The target is a nuclear transport factor 2 family protein from Alphaproteobacteria.

Target sequence: MTTADLAERFLRALETRDVEQIIPLWNDNGVMEFPYVPEGSPSRFEGVDAIRTTLASAFVQRTMMSFFDVTSYQAVDPNFAFVEFKGDMTLQSGAPYNNTYIAKVEARDGKLIHFKEFFNPLVDLAAGNPREAENQ

Starting nanobody binder, numbered sequentially along its chain: EVQLVESGGGVVQPGGSLRLSCAASGSISNIWVTAWYRQAPGKQRELVALINRNNMTNSADSVKGRFTISRVNAKDTVYLQMNSLRPEDTALYYCYMQSPKKGDFYTYWGQGTLVTVSS

Predicted complex (target, then binder):
């Protein structure tokens, strides 16, 4: 299993909006990071408890969540990959939230250790900040 | 140092009810998420329920329809109402909170309150 394959598994697990299908993909000390969140908002979630709680909170704000146009790039270093993808999501208000992403993915021992996601922050601002549990 | 303080645990018969509460020992500004976790002896810690700053909630499937999380916004006290309790709900129940800080977040855990469901 490549790091690129693990990244795609993580995206498919996210679509379930069930943290118990997601957490087994992570090392216990994994880090989920969002470098483009607005200043003053948390950009780094360290450890599986933080990741679980943050994801579960984000899922309550959505009624539909899917990813498409997924393209993975396995690095020469087998522990790293990049993935480009698009989201097709519906917020609890009924409004669409359709962002575009690239993520740098690091694996260790066949599990995620770092997922650094670069989303388009202008889409977040237009949608009223769908990351409210993480962004205020 | 701010600590979370749980209360309301105890011994109850199957089918009974308990209400847990969680409060901070001091001020925690801008609480974004509060959650209840539980851990039974010999089992992994599991997420039971959460409430975000917009009062949206989620619960584990095993407790859905029986447990309700709520918050009194003015006091930042979070409650877990547990109804129709079963022996498998016996566990140490922990409160957990996330509060943002610049570029990161603070994580707070309580020491837990014991719930025992036995006849």
């Amino acid at each position: 299993m490549t790091t690129a394959d693990l990244a795609e598994r993580f995206l498919r697990a996210l679509e379930t909006r069930d943290v118990e299908q997601i957490i087994p993909l992570w090392n216990d000390n994994g880090v989920m990071e969002f470098p483009y969140v607005p200043e003053g908002s948390p950009s780094r979630f360290e450890g599986v408890d933080a990741i679980r709680t943050t994801l579960a909170s984000a899922f309550v704000q959505r009624t539909m969540m899917s990813f498409f146009d997924v393209t993975s790039y396995q690095a020469v270093d087998p522990n790293f990959a990049f993935v480009e993808f698009k989201g097709d999501m519906t917020l609890q208000s009924g409004a669409p939230y359709n962002n575009t992403y690239i993520a740098k993915v690091e694996a260790r021992d066949g599990k995620l250790i770092h997922f650094k996601e670069f989303f388009n922050p202008l889409v977040d601002l237009a949608a009223g900040n769908p990351r409210e549990a993480e962004n205020q | 140092e701010v600590q979370l303080v749980e209360s309301g645990g105890g011994v109850v018969q199957p089918g009974g009810s308990l209400r847990l509460s969680c409060a901070a020992s001091g001020s925690i500004s801008n609480i974004w998420v509060t959650a209840w976790y539980r851990q039974a002896p010999g089992k992994q810690r599991e997420l039971v329920a959460l409430i975000n700053r917009n009062n949206m909630t989620n619960s584990a499937d095993s407790v859905k329809g029986r447990f309700t999380i709520s918050r009194v916004n003015a006091k930042d006290t979070v409650y877990l109402q547990m109804n129709s309790l079963r022996p498998e709900d016996t566990a140490l129940y922990y409160c957990y909170m996330q509060s943002p800080k610049k570029g990161d977040f603070y994580t707070y855990w309580g020491q837990g309150t014991l719930v025992t469901v036995s006849s």

All structures and binding effects here are model predictions, and experiments might show something different.

Does changing the binder's tryptophan 32 to tyrosine weaken or strengthen its predicted association with the target? It does neither. In CDR1, Trp32 rests against the target's loop residues Ser41, Pro42 and Glu132, whereas tyrosine only grazes target Arg131. The contacts do not explain why this loss is tolerated. The starting sequence remains the working design.

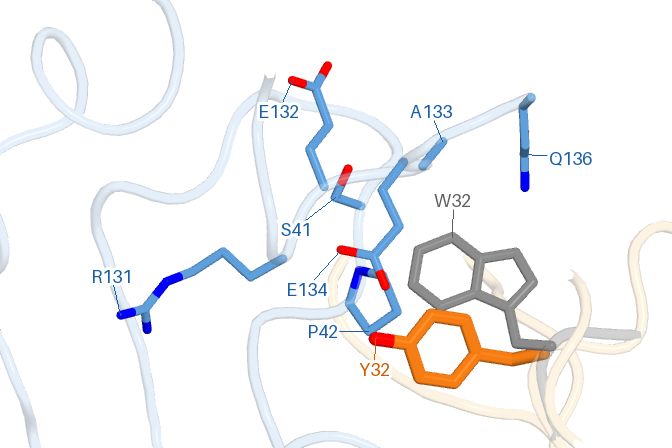
Tryptophan 32 (gray) to tyrosine (orange), with target residues in blue, including Ser41, Pro42, Arg131 and Glu132. Dashes in these pictures mark polar contacts in a single prediction; some don't hold up in repeat predictions, and the text doesn't count them.

What is the predicted consequence of changing the binder's leucine 50 to alanine and glycine 103 to histidine? Greatly reduced binding. Leu50 in CDR2 lies against the target's helical Ala56 and Ser57, and the backbone of Gly103 in CDR3 hydrogen-bonds to target Ser43. The variant cannot be placed reliably. Lost packing or added bulk could be responsible, and both changes are dropped.

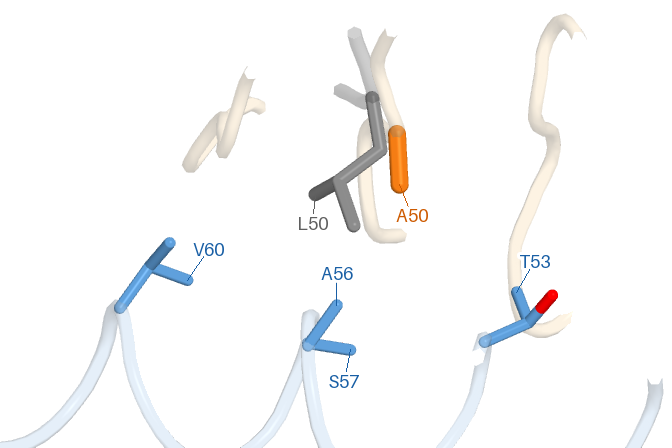
Leucine 50 to alanine, with target Thr53, Ala56, Ser57 and Val60.

Good or bad for binding: the binder's asparagine 52 to glutamine with glycine 103 to leucine? Very bad, by prediction. Asn52 in CDR2 only brushes target Ser57, Val60 and Gln61, and the variant's position is uncertain. Both trials that replace Gly103 fare badly, suggesting that its small size or flexibility matters, though neither isolates it. The pair is discarded.

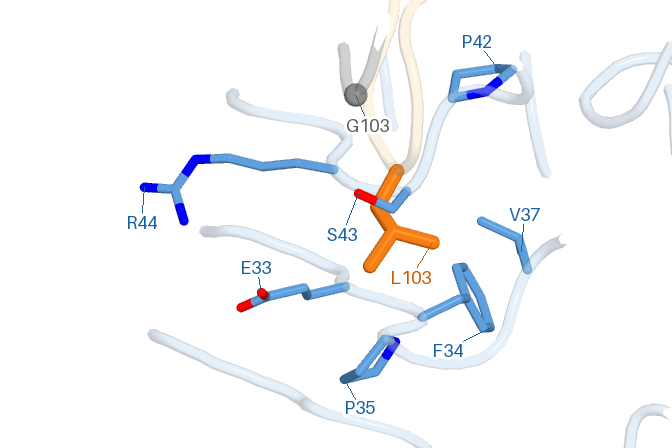
Glycine 103 to leucine, overlaid on the earlier design's pose, with target residues including Pro42, Ser43 and Arg44.

Does changing the binder's tryptophan 32 to isoleucine weaken or strengthen the modelled association? It weakens it, so Trp32 stays. No dependable arrangement replaces its contacts with target Ser41, Pro42 and Glu132. Since tyrosine is tolerated, these loops may prefer a flat aromatic ring to a branched aliphatic side chain.

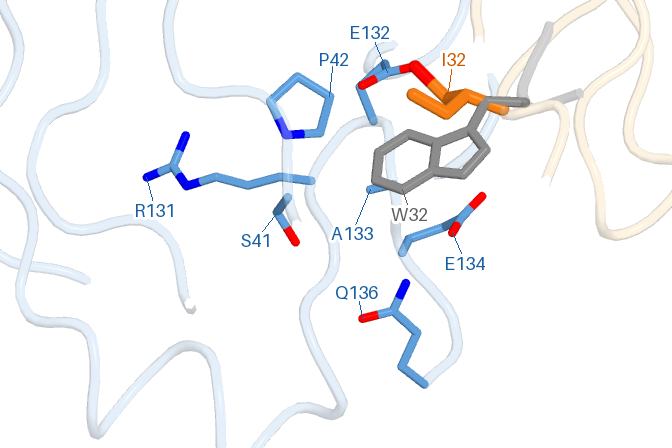
Tryptophan 32 to isoleucine, with target residues including Ser41, Pro42 and Glu132.

What happens to computed binding on changing the binder's lysine 102 to isoleucine? It is reduced, and lysine is retained. Lys102 in CDR3 has no consistent partner on the target, and the variant has no trustworthy placement, so the contacts leave this result unexplained.

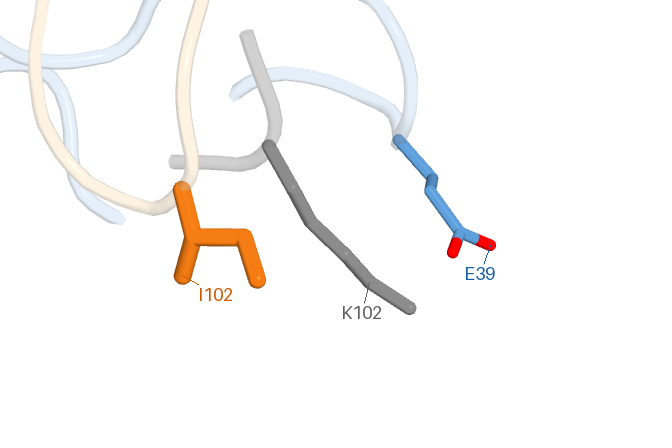
Lysine 102 to isoleucine, with target Glu39.

Good or bad for binding: the binder's arginine 53 to glutamate with asparagine 58 to isoleucine? Bad, in the model. Within CDR2, Arg53 skims target Glu132 and Asn58 leans on target Val60. A negative charge near Glu132 could be repelled, but the new contacts are uncertain and either change may be responsible. Neither is kept.

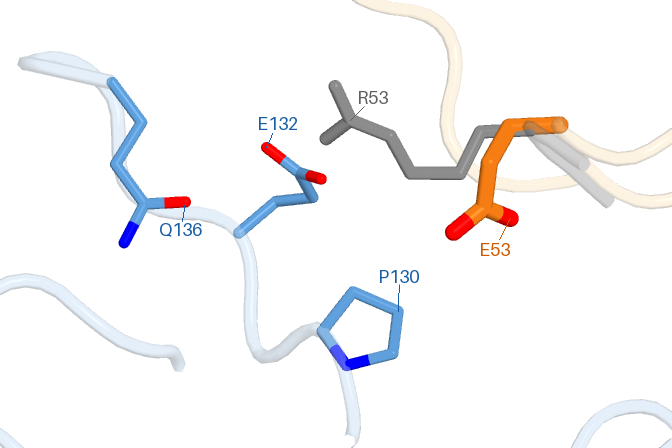
Arginine 53 to glutamate, with target Pro130, Glu132 and Gln136.

Does changing the binder's valine 33 to isoleucine and asparagine 54 to leucine weaken or strengthen the predicted association? It strengthens it. In CDR1, Ile33 keeps valine's contact with target Thr53 and also reaches Ser57, one helical turn along. In CDR2, Asn54 hardly meets target Gln61, while Leu54 settles against target Ala133. Extra nonpolar packing plausibly helps, although the credit cannot be divided. Both changes enter the working design.

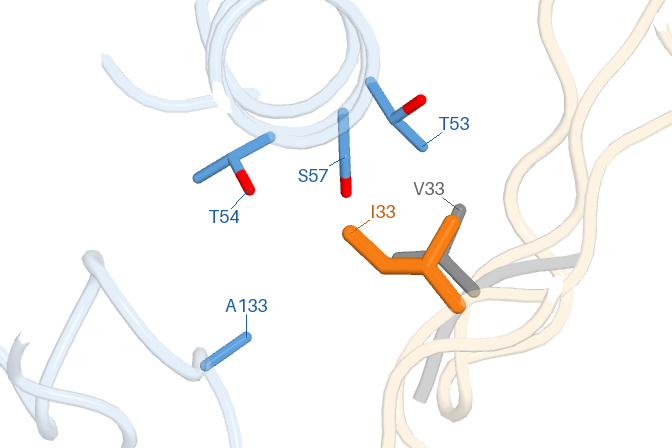
Valine 33 to isoleucine, with target Thr53, Thr54, Ser57 and Ala133.

What is the expected consequence of changing the binder's methionine 56 to leucine and aspartate 104 to tyrosine? Enhanced binding. Leu56 in CDR2 still covers target Val60 and Gln61 but gives up Gln92. Asp104 in CDR3 lightly touches target Ser43 and Arg44, whereas Tyr104 finds no lasting partner. Elsewhere, binder Arg53 gains packing against target Ala133. These shifts offer no clear explanation. Both changes are carried forward.

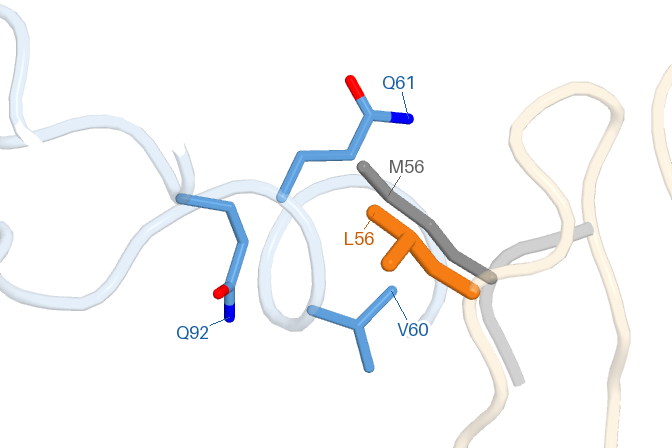
Methionine 56 to leucine, with target Val60, Gln61 and Gln92.

Good or bad for binding: the binder's leucine 50 to valine? Very bad, as computed. Leucine's fit against target Ala56 and Ser57 gives way to an uncertain binding arrangement. Valine, like the earlier alanine, is shorter, so reaching the helix probably matters as well as being hydrophobic. Leu50 stays.

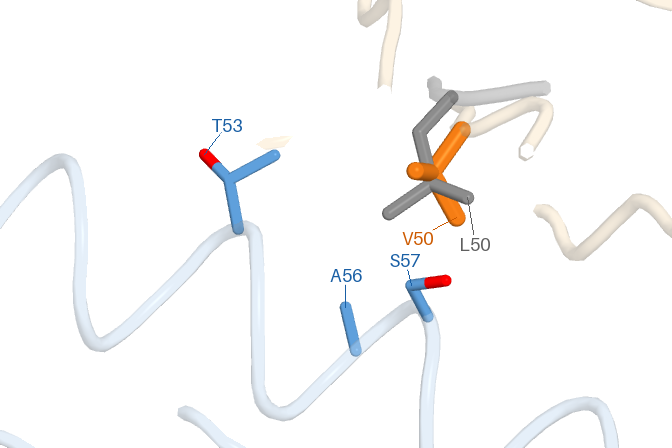
Leucine 50 to valine, with target Thr53, Ala56 and Ser57.

Does changing the binder's arginine 53 to asparagine and asparagine 58 to serine weaken or strengthen the modelled association? It does neither. In the working design, Arg53 lies against target Ala133 and Glu134 and forms a salt bridge with the latter. Asn53 merely grazes Glu134, while Ser58 preserves the contact with target Val60. The salt bridge seems dispensable, unless serine compensates for it. The working design is unchanged.

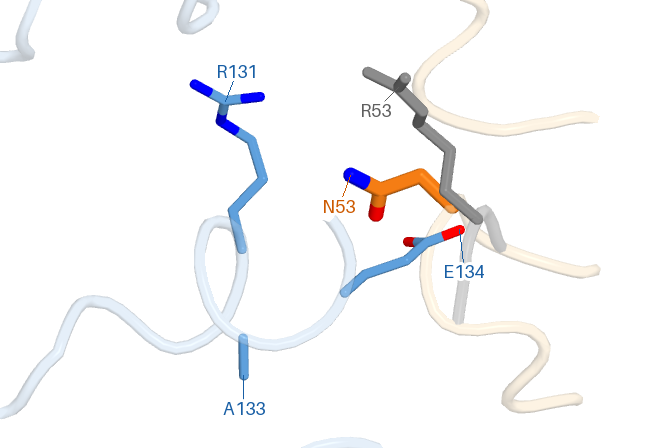
Arginine 53 to asparagine, with target Arg131, Ala133 and Glu134.

What happens to predicted binding on changing the binder's arginine 53 to asparagine and tyrosine 104 to threonine? It is reduced. The salt bridge to target Glu134 disappears again. Thr104 brushes target Pro42, where tyrosine has no stable contact, and binder Phe105 picks up target Ala50. Comparison with the previous trial points toward position 104, but that variant also carries Ser58, so the inference is tentative. Both changes are dropped.

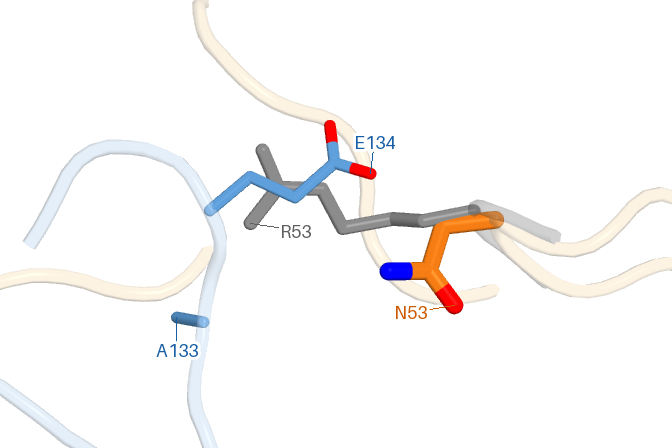
Arginine 53 to asparagine, with target Ala133 and Glu134.

Good or bad for binding: the binder's tryptophan 32 to glutamine with tyrosine 96 to asparagine? Very bad, the model predicts. Gln32 trades target Ser41 and Pro42 for Glu132 and Ala133, hydrogen-bonding to the latter's backbone, and binder Asn30 gains hydrogen bonds nearby. In the framework, Asn96 keeps little of tyrosine's contact with target Thr53. Binder Gln98 also loses its hydrogen bonds to target Ala50 and Thr54. The new loop bonds apparently cannot offset these losses, and the pair is rejected.

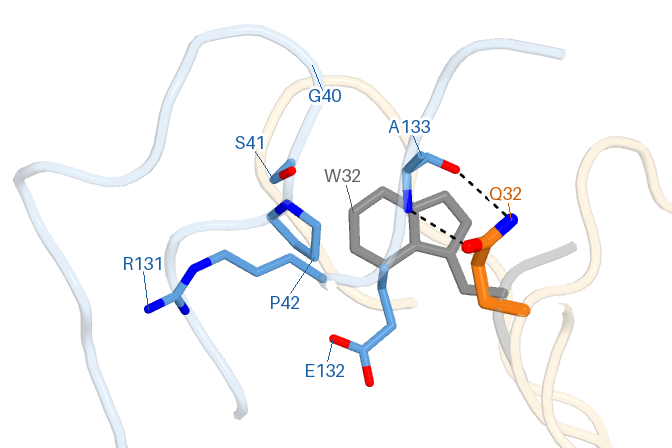
Tryptophan 32 to glutamine, with target residues including Ser41, Pro42, Glu132 and Ala133.

Does changing the binder's tyrosine 96 to threonine weaken or strengthen the computed association? It weakens it. Thr96 fails to hold target Thr53. Although binder Tyr104 gains target Glu46, binder Tyr37 and Arg53 lose packing, and binder Gln98 loses its bond to the backbone of target Ala50. As the asparagine variant also suggests, the large ring may both reach the helix and support neighbouring contacts. Tyr96 remains.

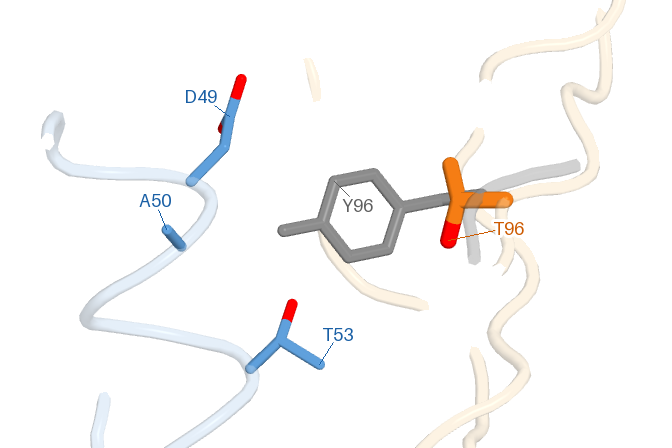
Tyrosine 96 to threonine, with target Asp49, Ala50 and Thr53.

What is the predicted consequence of changing the binder's proline 100 to isoleucine and threonine 107 to glutamine? Enhanced binding. In CDR3, Ile100 keeps proline's contact with target Pro42 and adds Glu132. Thr107 has no regular partner, but the longer Gln107 hydrogen-bonds to the backbone of target Glu46 and meets Ala50. Binder Trp32 gains target Pro130 and Arg131, while binder Phe105 loses target Pro42. Greater reach at either changed position may explain the improvement, and both changes join the working design.

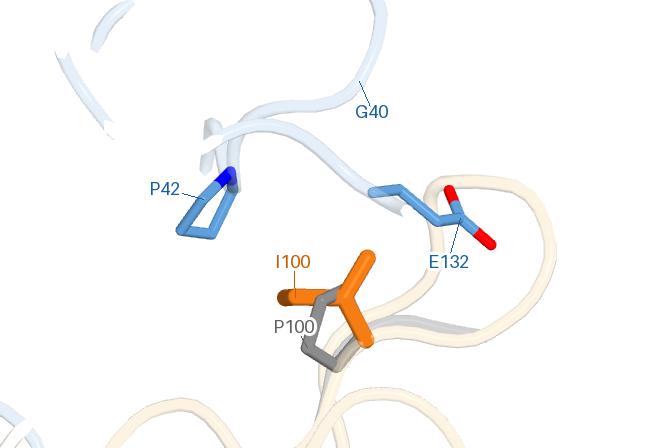
Proline 100 to isoleucine, with target Gly40, Pro42 and Glu132.

Good or bad for binding: the binder's phenylalanine 105 to valine? Good, by prediction. This CDR3 position keeps target Phe45 and exchanges target Ala50 for Pro42, while binder Gly103 gains a backbone-to-backbone hydrogen bond with target Ser43. The smaller hydrophobic side chain may let the two loops sit closer. The change is kept.

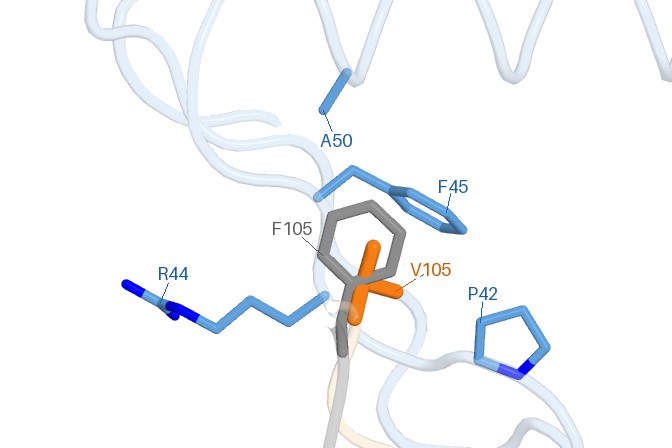
Phenylalanine 105 to valine, with target Pro42, Arg44, Phe45 and Ala50.

The best design overall carries Ile33, Leu54, Leu56, Ile100, Tyr104, Val105 and Gln107. It is predicted to bind far better than the starting nanobody, with a confidently modelled interface.

Final sequence: EVQLVESGGGVVQPGGSLRLSCAASGSISNIWITAWYRQAPGKQRELVALINRLNLTNSADSVKGRFTISRVNAKDTVYLQMNSLRPEDTALYYCYMQSIKKGYVYQYWGQGTLVTVSS

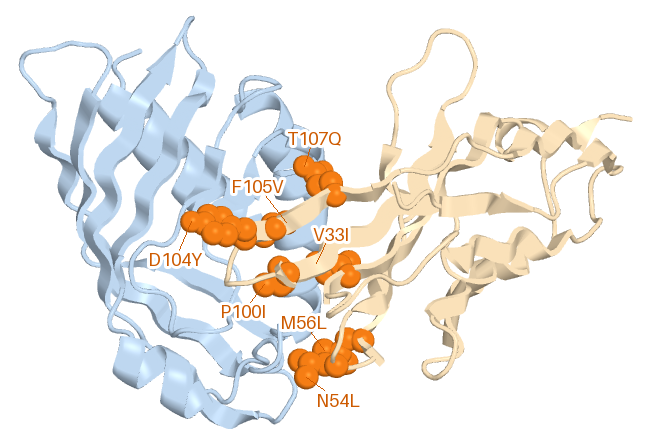
The final complex, with the target pale blue, the binder pale orange and side chains that differ from the start as orange spheres.

The predictions favor a binder that covers the target's helix from Asp49 to Gln61 with side chains long enough to reach it. The binder's aliphatic Leu50 and aromatic Tyr96 have the clearest support, and its Ile33, Leu54 and Leu56 extend the packing. Polar contacts accompany them: binder Arg45 pairs with target Asp49, and binder Tyr37 and Gln98 hydrogen-bond to the helix.

Toward the target's loops and adjoining strand, the predictions favor an aromatic ring at binder position 32 and a compact hydrophobic residue at 105. Paired changes also support glycine at 103, isoleucine at 100 and a long polar side chain at 107. The predictions argue against shortening binder positions 50 or 96, placing isoleucine at 32 or 102 and, less certainly, adding bulk at 103.